The target is a molybdenum cofactor guanylyltransferase from an unclassified Sphingomonas. Its binding site consists of a strand near the C terminus, the proline-rich loop leading into that strand, and a neighboring nonpolar patch.

Target sequence: MTVLGAVLAGGESRRFGSDKLAARLGDQSLLDHALAWVRSRTDAVVLCGRDVPGIASVADWPTPGLGPLGGLAAALRFAVEHGHDAVLSIPGDTPVLPDSLYDQLRAIGAPAFVRGCPVIGLWPASAAAGLSAWIQHSPDRSMRGWARTIEARALELAEPIPNVNFVADLATLNRG

Starting minibinder, 65 residues: MMKMKFKMKWDESGKRLYVYIYVRYKGRDYEVVFEVGEELYDIDAEEFQRLYGKWFERLLKLMLN

Modelled complex:
């Protein structure tokens, strides 16, 4: 079984101030953490929604602006094209992932995702056509909604990971 | 030592939920805002902090040095 590591770095984070998080941590630093994490655990890596020299990348499918589901659709289509059996998805903007997370997802088996953060999951490449159809026909573009239709199993982590998107940090003052 | 206080607020339309994290760290105050995924819409701020406080502490230490 070969697994494609997909770093979902498109659309959603840029709409509400993802540049501010990137500026605070260094945009490349966040992406470097995500890429390093999947590269050491999977057989190949793809970056979704961004283009970085030296890294295989794909645009969100069919268009940007569909949230993480568009990135996952692109990754699954890439996995089918390149003969990978599954996709491990993670967000491109969280440097805080447990070392054992992939092993725990594998123990459940695809399709599986992190409870509270379905952008992190292990998805069978065979889901590519079904997800493409879901995006084109469903009014619900949430990862959770789609995951339910394929009966994906939720992983309970000892230290849970929230599904959040950075919006802003406001100006700080010493209140002394 | 990082001190955090979490508040959750819906936008004016009631369609999007935000978590506001008020942080005291290294003598400075910060307000950091995240949009919350819909799978977390049923959780109040106290439960959110209990479940995810450690994760946010690690993230914010990276963000805020």
């Amino acid at each position: 079984m070969t697994v494609l590591g997909a770093v979902l770095a498109g659309g959603e984070s840029r709409r509400f101030g993802s540049d501010k998080l990137a500026a605070r941590l260094g945009d490349q630093s966040l992406l470097d953490h995500a890429l390093a994490w999947v590269r050491s655990r999977t057989d190949a890596v793809v970056l979704c929604g961004r283009d970085v020299p030296g890294i295989a990348s794909v645009a969100d499918w069919p268009t940007p602006g569909l949230g993480p589901l568009g990135g996952l659709a692109a990754a699954l289509r890439f996995a089918v094209e390149h003969g990978h059996d599954a996709v491990l998805s993670i967000p491109g903007d969280t440097p805080v992932l447990p070392d054992s997370l992939y092993d725990q997802l594998r123990a459940i088996g695809a399709p599986a995702f992190v409870r509270g953060c379905p952008v992190i999951g292990l998805w069978p490449a065979s889901a590519a056509a079904g997800l493409s159809a879901w995006i084109q026909h469903s009014p619900d573009r949430s990862m959770r909604g789609w995951a339910r239709t394929i009966e994906a199993r939720a992983l309970e982590l000892a230290e849970p990971i929230p599904n959040v998107n950075f919006v802003a940090d406001l100006a700080t003052l010493n209140r002394g | 030592m990082m001190k955090m206080k979490f508040k959750m607020k819906w936008d004016e339309s009631g369609k999007r939920l935000y978590v506001y994290i008020y942080v005291r760290y290294k003598g400075r105050d910060y307000e950091v805002v995240f949009e919350v995924g819909e799978e977390l819409y049923d959780i109040d701020a106290e439960e959110f902090q209990r479940l995810y406080g450690k994760w946010f502490e690690r993230l914010l230490k990276l963000m805020l040095n």

All structures and binding effects described here are computed predictions, and none has been measured.

In the starting model, the binder's third strand forms backbone hydrogen bonds with the target between Asn165 and Leu170. The binder's helix lays Tyr52, Trp55, Phe56 and Leu59 across target Pro95, Val96, Pro160, Ile161, Pro162 and Val164. This design is the first baseline, and a mutant replaces the baseline only by outperforming it.

The first mutant changes Glu31 to Leu in the third strand and Phe48 to Tyr in the helix, and computed binding goes down. Glu31 rests against target Leu170 and shares a backbone hydrogen bond with it, whereas leucine only grazes target Leu173. Either ring at position 48 merely brushes the target, so the lost strand pairing is the likelier cause.

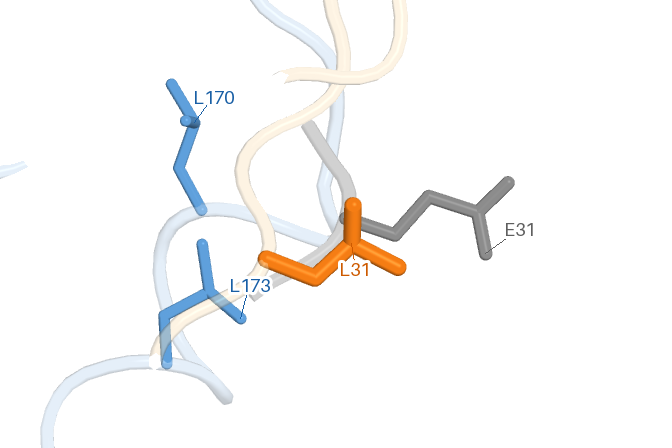
Glu31 to Leu near target Leu170 and Leu173, with the old side chain in gray, the new one in orange and target residues in blue. Throughout, dashed lines are the polar contacts of just the one model drawn; the text goes by what most predictions agree on, which may be fewer bonds.

Arg28 to Lys in the third strand, again with Phe48 to Tyr, comes out behind in the prediction. The shorter lysine gives up arginine's faint contact with target Asn174, and binder Val33 no longer rests on target Val167. Tyr48 is common to both mutants so far, so its hydroxyl may carry a cost that the contacts do not reveal.

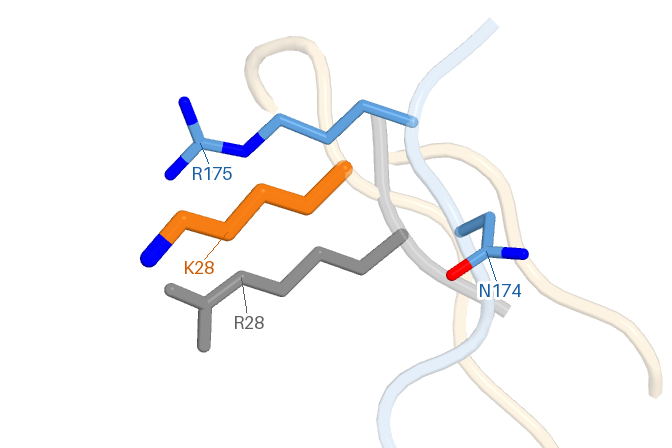
Arg28 to Lys, with target Asn174 and Arg175.

With Asp29 to Glu in the third strand and Leu40 to Asp in the following loop, the modelled interface improves. Asp29 only skims target Thr172, Leu173 and Arg175, but Glu29 makes a backbone hydrogen bond with Thr172. Asp40 gives up leucine's contacts with target Pro162 and Asn163. The extended strand pairing plausibly outweighs that loss, although neither substitution is tested alone. Both pass into the new baseline.

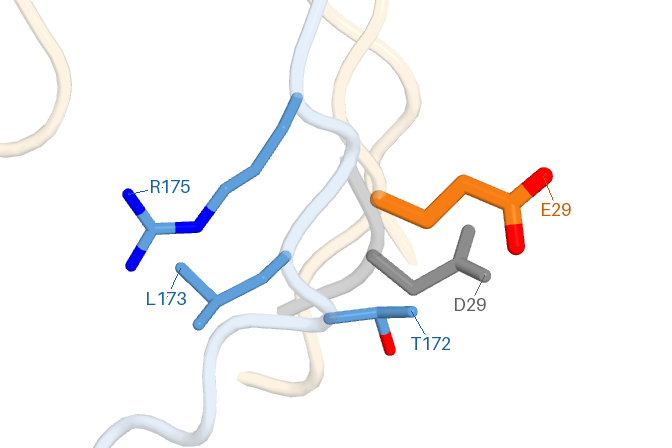
Asp29 to Glu, with target Thr172, Leu173 and Arg175.

Changing Glu35 to Pro and Val36 to Phe, both in the third strand, sends computed binding sharply down. The binder can no longer be placed reliably on the target. In the baseline, Glu35 pairs with the backbone of target Asn165. Proline has no amide hydrogen and fits poorly in a regular strand, so it may break this pairing, while phenylalanine may crowd a position where valine lightly meets target Asn163 and Val164.

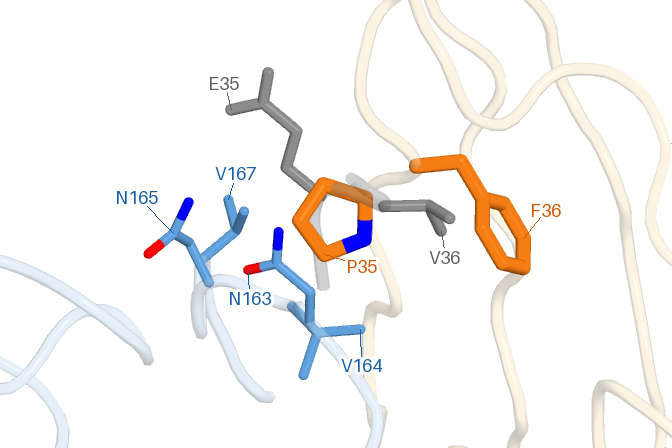
Glu35 to Pro and Val36 to Phe, laid onto the earlier design's pose beside target Asn163, Val164, Asn165 and Val167.

A mutant combining Glu31 to Asn with Tyr52 to Phe is far inferior by the score. It has no dependable bound structure, so only the old contacts offer clues. Asparagine is a poor strand former and could loosen the pairing with target Leu170. Phenylalanine retains the ring that covers target Pro160, Ile161 and Pro162, but lacks the hydroxyl. Either change could be responsible.

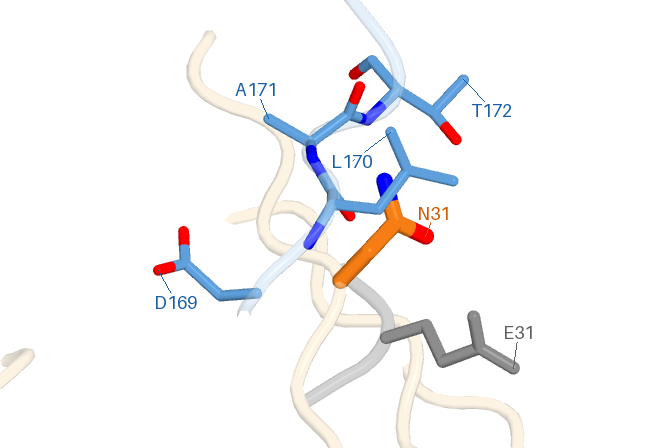
Glu31 to Asn, superimposed on the earlier pose with target Asp169, Leu170, Ala171 and Thr172.

After Val19 to Leu in the second strand and Lys54 to Ser in the helix, the modelled interaction gets weaker. Serine still meets target Glu159 but, being uncharged, cannot keep lysine's salt bridge to it. Position 19 has no lasting contact with the target in either form. The strand pairing also slips, with binder Glu29 and Glu31 bonding to target Leu173 and Ala171 instead of Thr172 and Leu170.

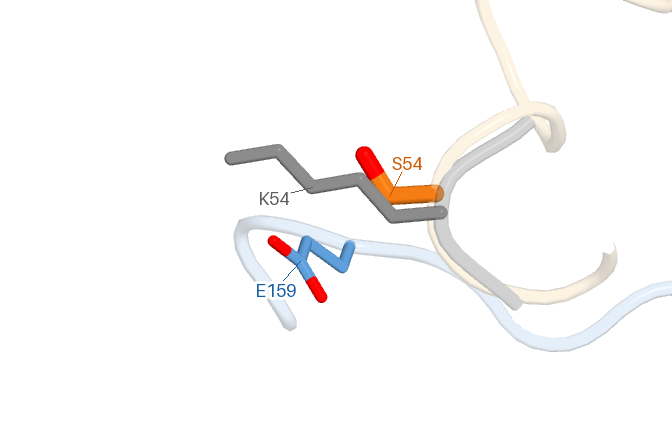
Lys54 to Ser, with target Glu159.

Glu31 to Phe together with Phe48 to Met comes out far behind in the prediction. No trustworthy complex emerges. Phe48 has only a marginal contact with target Val164, which suggests that the bulky ring at position 31 disturbs the pairing with target Leu170. An effect of methionine on the binder's own fold is also possible.

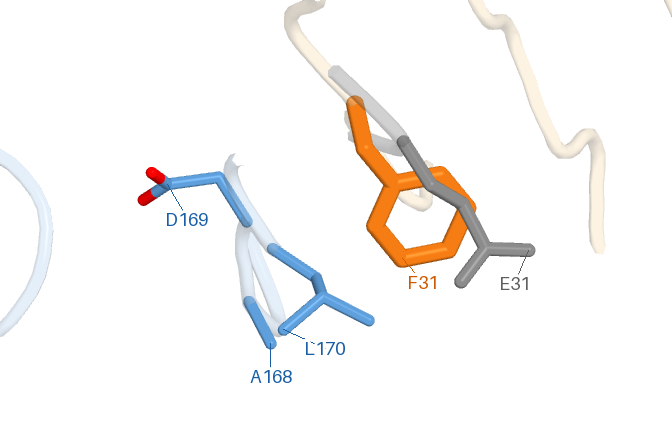
Glu31 to Phe, laid onto the earlier pose near target Ala168, Asp169 and Leu170.

When Glu31 goes to Asp and Glu35 to Tyr, the modelled interface deteriorates. Tyr35 keeps the backbone bond to target Asn165 and leans on target Val167, but binder Tyr18 loses its own contact with that valine. The binder shifts, and Asp31 pairs with target Thr172 in place of binder Glu29. Keeping the charge at position 31 is not enough here to keep the strands aligned.

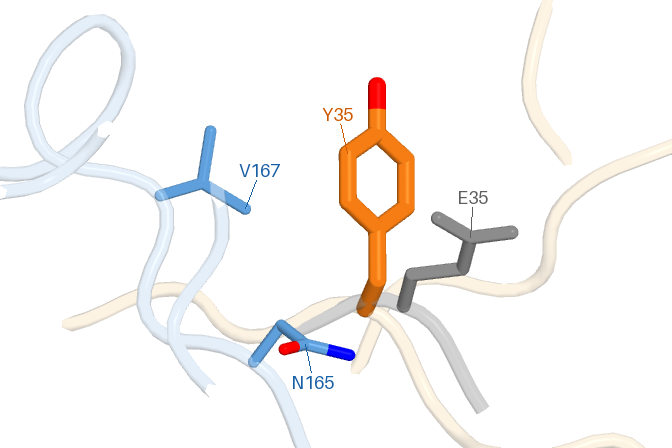
Glu35 to Tyr, with target Asn165 and Val167.

Two helix substitutions, Trp55 to Ile and Leu59 to Glu, make the modelled interaction much weaker. Trp55 spans target Phe16, Val96, Ile161, Pro162 and Val164, and donates a hydrogen bond to the Val96 backbone. Isoleucine has neither that reach nor a side-chain donor. Glutamate, meanwhile, puts a charge where leucine covers target Pro95 and Val96. The binder's placement becomes uncertain, probably because it has lost a nonpolar anchor.

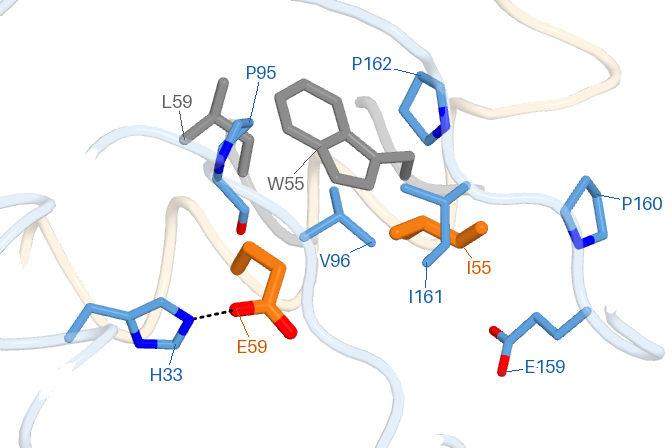
Trp55 to Ile and Leu59 to Glu, with target residues including Pro95, Val96, Ile161 and Pro162.

For Glu35 to Asn with Leu64 to Lys, at the end of the helix, computed binding goes down steeply. Asn35 forms hydrogen bonds with target Asn163 and Asn165, but the binder moves, and its Glu29 pairs with target Leu170 instead of Thr172. Lys64 loses a slight contact with target Arg24. The new local bonds apparently cannot compensate for a displaced strand.

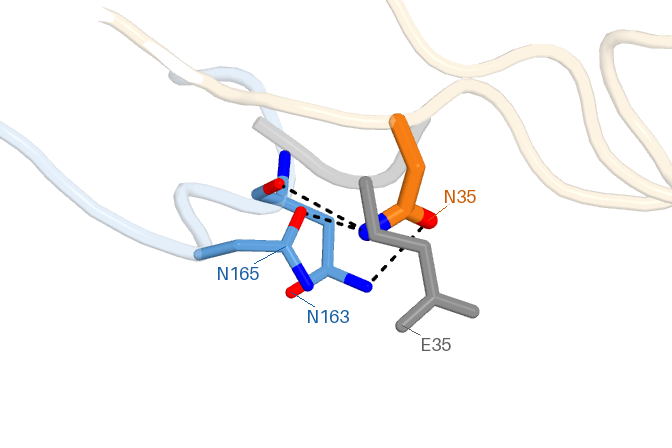
Glu35 to Asn beside target Asn163 and Asn165, with the old binder laid onto the new pose.

Glu29 to Ser with Glu35 to Val leaves computed binding about the same, and the baseline is kept. Ser29 loses the backbone bond to target Thr172, and binder Glu31 loses its bond to target Leu170, while Val35 stays paired with target Asn165. Valine's preference for strands may offset the losses, though the contacts alone do not explain the tie.

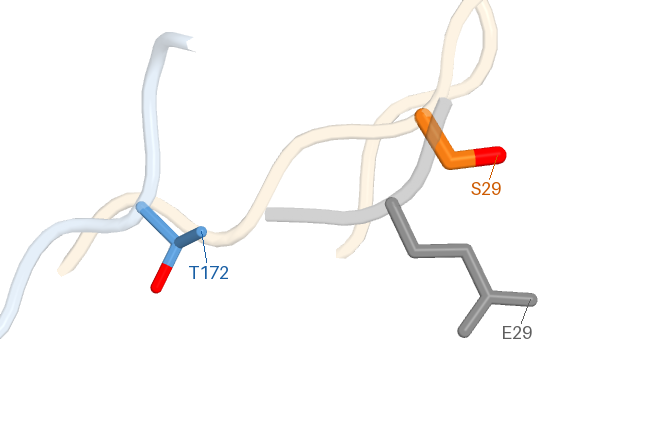
Glu29 to Ser, with target Thr172.

The mutant carrying Val36 to Gly and, in the helix, Arg58 to Lys is inferior by the score. Lysine preserves both the salt bridge to target Glu159 and the contact with target Val96, and glycine remains as peripheral as valine. Farther off, binder Tyr18 leaves target Val167 and binder Glu29 unpairs from target Thr172. Flexible glycine may loosen the strand, at a cost that a new salt bridge from binder Glu39 to target Arg144 does not repay.

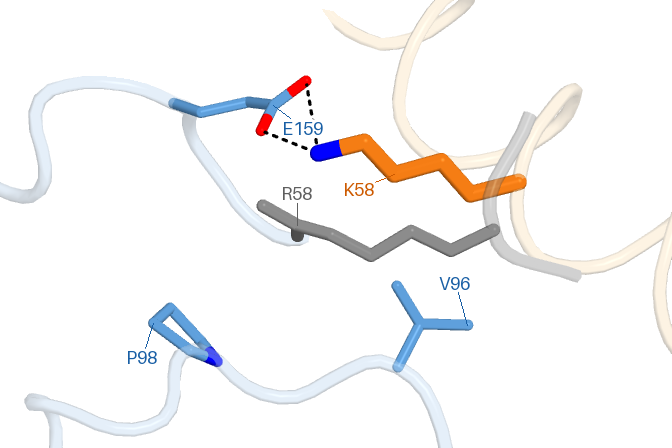
Arg58 to Lys, with target Val96, Pro98 and Glu159.

With Tyr18 to Gly in the second strand and Phe34 to Asp in the third, the modelled interface deteriorates severely. In the baseline, Tyr18 covers target Val167, and Phe34 lies against target Val164, Asn165 and Phe166. Removing both rings and presenting a carboxylate to this largely nonpolar surface is a likely reason that no convincing bound arrangement remains.

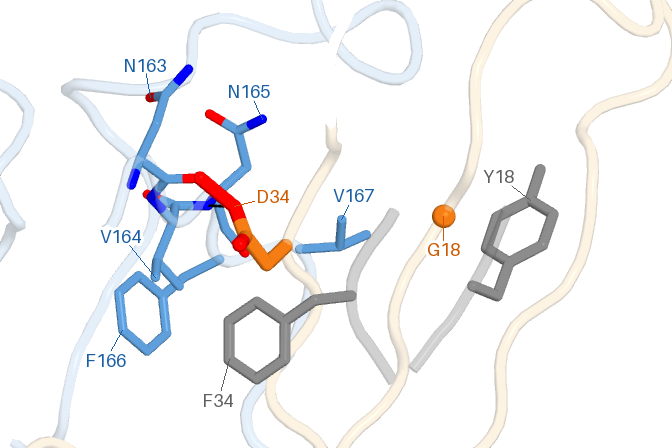
Phe34 to Asp and Tyr18 to Gly, with target Asn163 through Val167.

Glu39 to Asn in the loop, paired with Phe56 to Val in the helix, comes out behind in the prediction. Both side chains become shorter. Asn39 lacks glutamate's hydrogen bond to target Asn163, and Val56 no longer reaches target Pro162 and Val164. Binder Phe48 settles against Val164, but this seems an incomplete replacement, and the backbone bonds to target Leu170 and Thr172 also disappear.

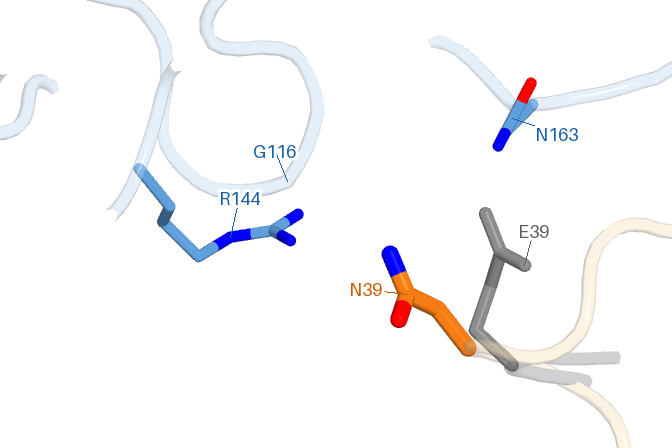
Glu39 to Asn, with target Gly116, Arg144 and Asn163.

On changing Glu31 to Ala and Lys54 to Leu, the modelled interaction gets far weaker. The binder's position is too uncertain for new contacts to be read. Leucine cannot form a salt bridge with target Glu159, and alanine may support the strand less well opposite target Leu170, so both parts of the interface could suffer at once.

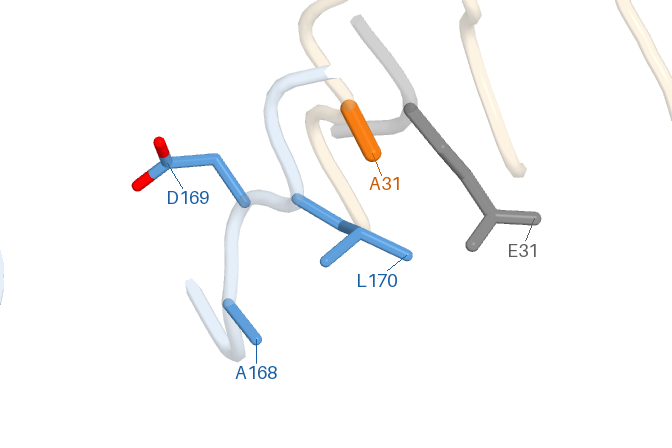
Glu31 to Ala, superimposed on the earlier pose with target Ala168, Asp169 and Leu170.

Glu31 to Tyr with Phe56 to Tyr is greatly inferior by the score. Tyr31 lies against target Ala171 and Leu173, but its backbone partner moves from Leu170 to Ala171, another slip in alignment. Tyr56 keeps the contact with target Pro162 and loses that with Val164, perhaps because a hydroxyl is hard to accommodate on this nonpolar surface.

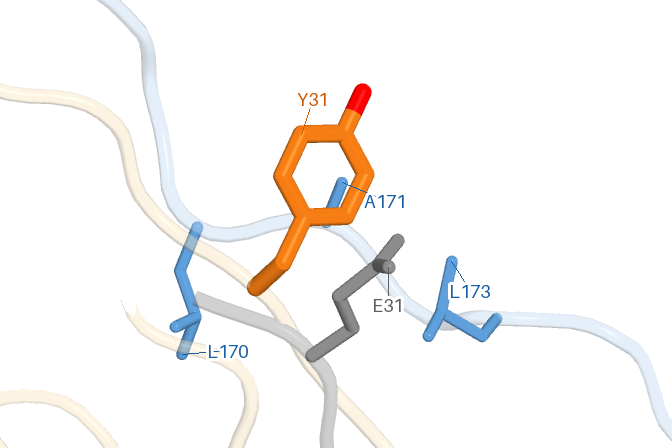
Glu31 to Tyr, with target Leu170, Ala171 and Leu173.

When Val32 goes to Phe in the third strand and Glu57 to Arg in the helix, computed binding goes up. Phe32 keeps valine's contact with target Asp169 but not with Phe166, and position 57 has no sustained target contact before or after. Elsewhere, binder Trp55 and Leu59 now reach target Thr94, and binder Glu39 meets target Gly116, while helix contacts with target Phe16, Leu21 and Arg24 are lost. The benefit may therefore be indirect, through a reseating of the helix, and cannot be assigned to one substitution. Both are kept.

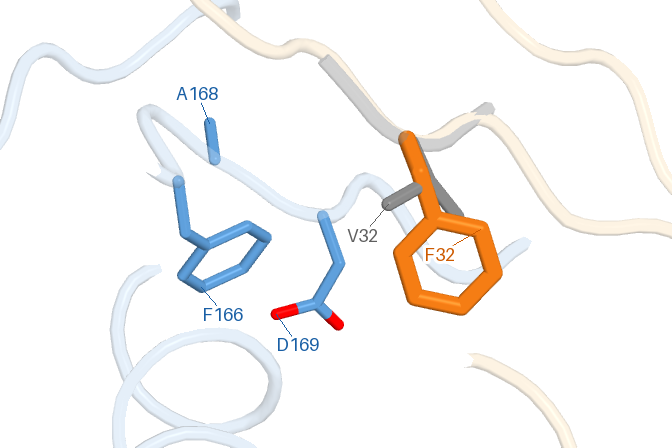
Val32 to Phe beside target Phe166, Ala168 and Asp169, with the old binder laid onto the new pose.

The best design overall thus carries Asp29 to Glu, Val32 to Phe, Leu40 to Asp and Glu57 to Arg. It comes out far ahead of the starting design in the prediction, and its interface is modelled with confidence.

Final sequence: MMKMKFKMKWDESGKRLYVYIYVRYKGREYEFVFEVGEEDYDIDAEEFQRLYGKWFRRLLKLMLN

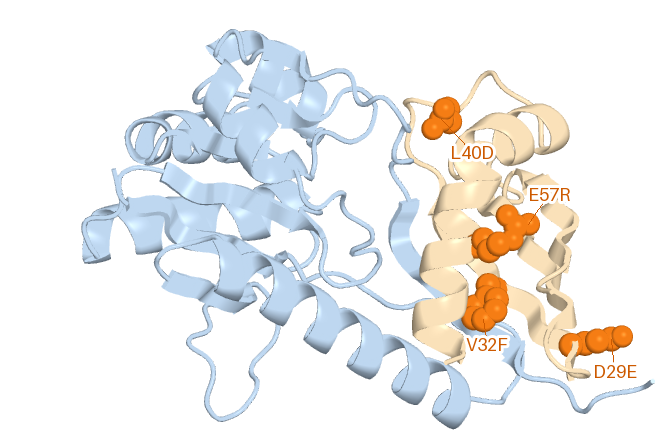
The whole final complex, with the target in pale blue, the binder in pale orange and the side chains that differ from the start as orange spheres.

Against this target, the predictions favor a binder strand that holds one alignment, pairing binder positions 29, 31, 33 and 35 with target Thr172, Leu170, Val167 and Ala168, and Asn165, respectively. These are backbone bonds, yet the side chains appear to matter. Glutamate is the best supported choice at 29 and especially at 31, where every replacement falls behind, though always alongside a second substitution. Position 35 accepts glutamate and, in one combination, valine.

The predictions also favor large aromatic or aliphatic side chains over the target's nonpolar surface: binder Tyr18 on target Val167, binder Phe34 on target Val164 and Phe166, and binder Tyr52, Trp55, Phe56 and Leu59 over the patch around target Val96 and Pro162. At the rim, they favor positive side chains at binder positions 54 and 58 near target Glu159, and a glutamate at binder position 39 reaching target Asn163. The changes to avoid are proline or glycine in the pairing strand, smaller or charged residues at the nonpolar anchors, and substitutions that gain a local contact while pulling the strands out of alignment.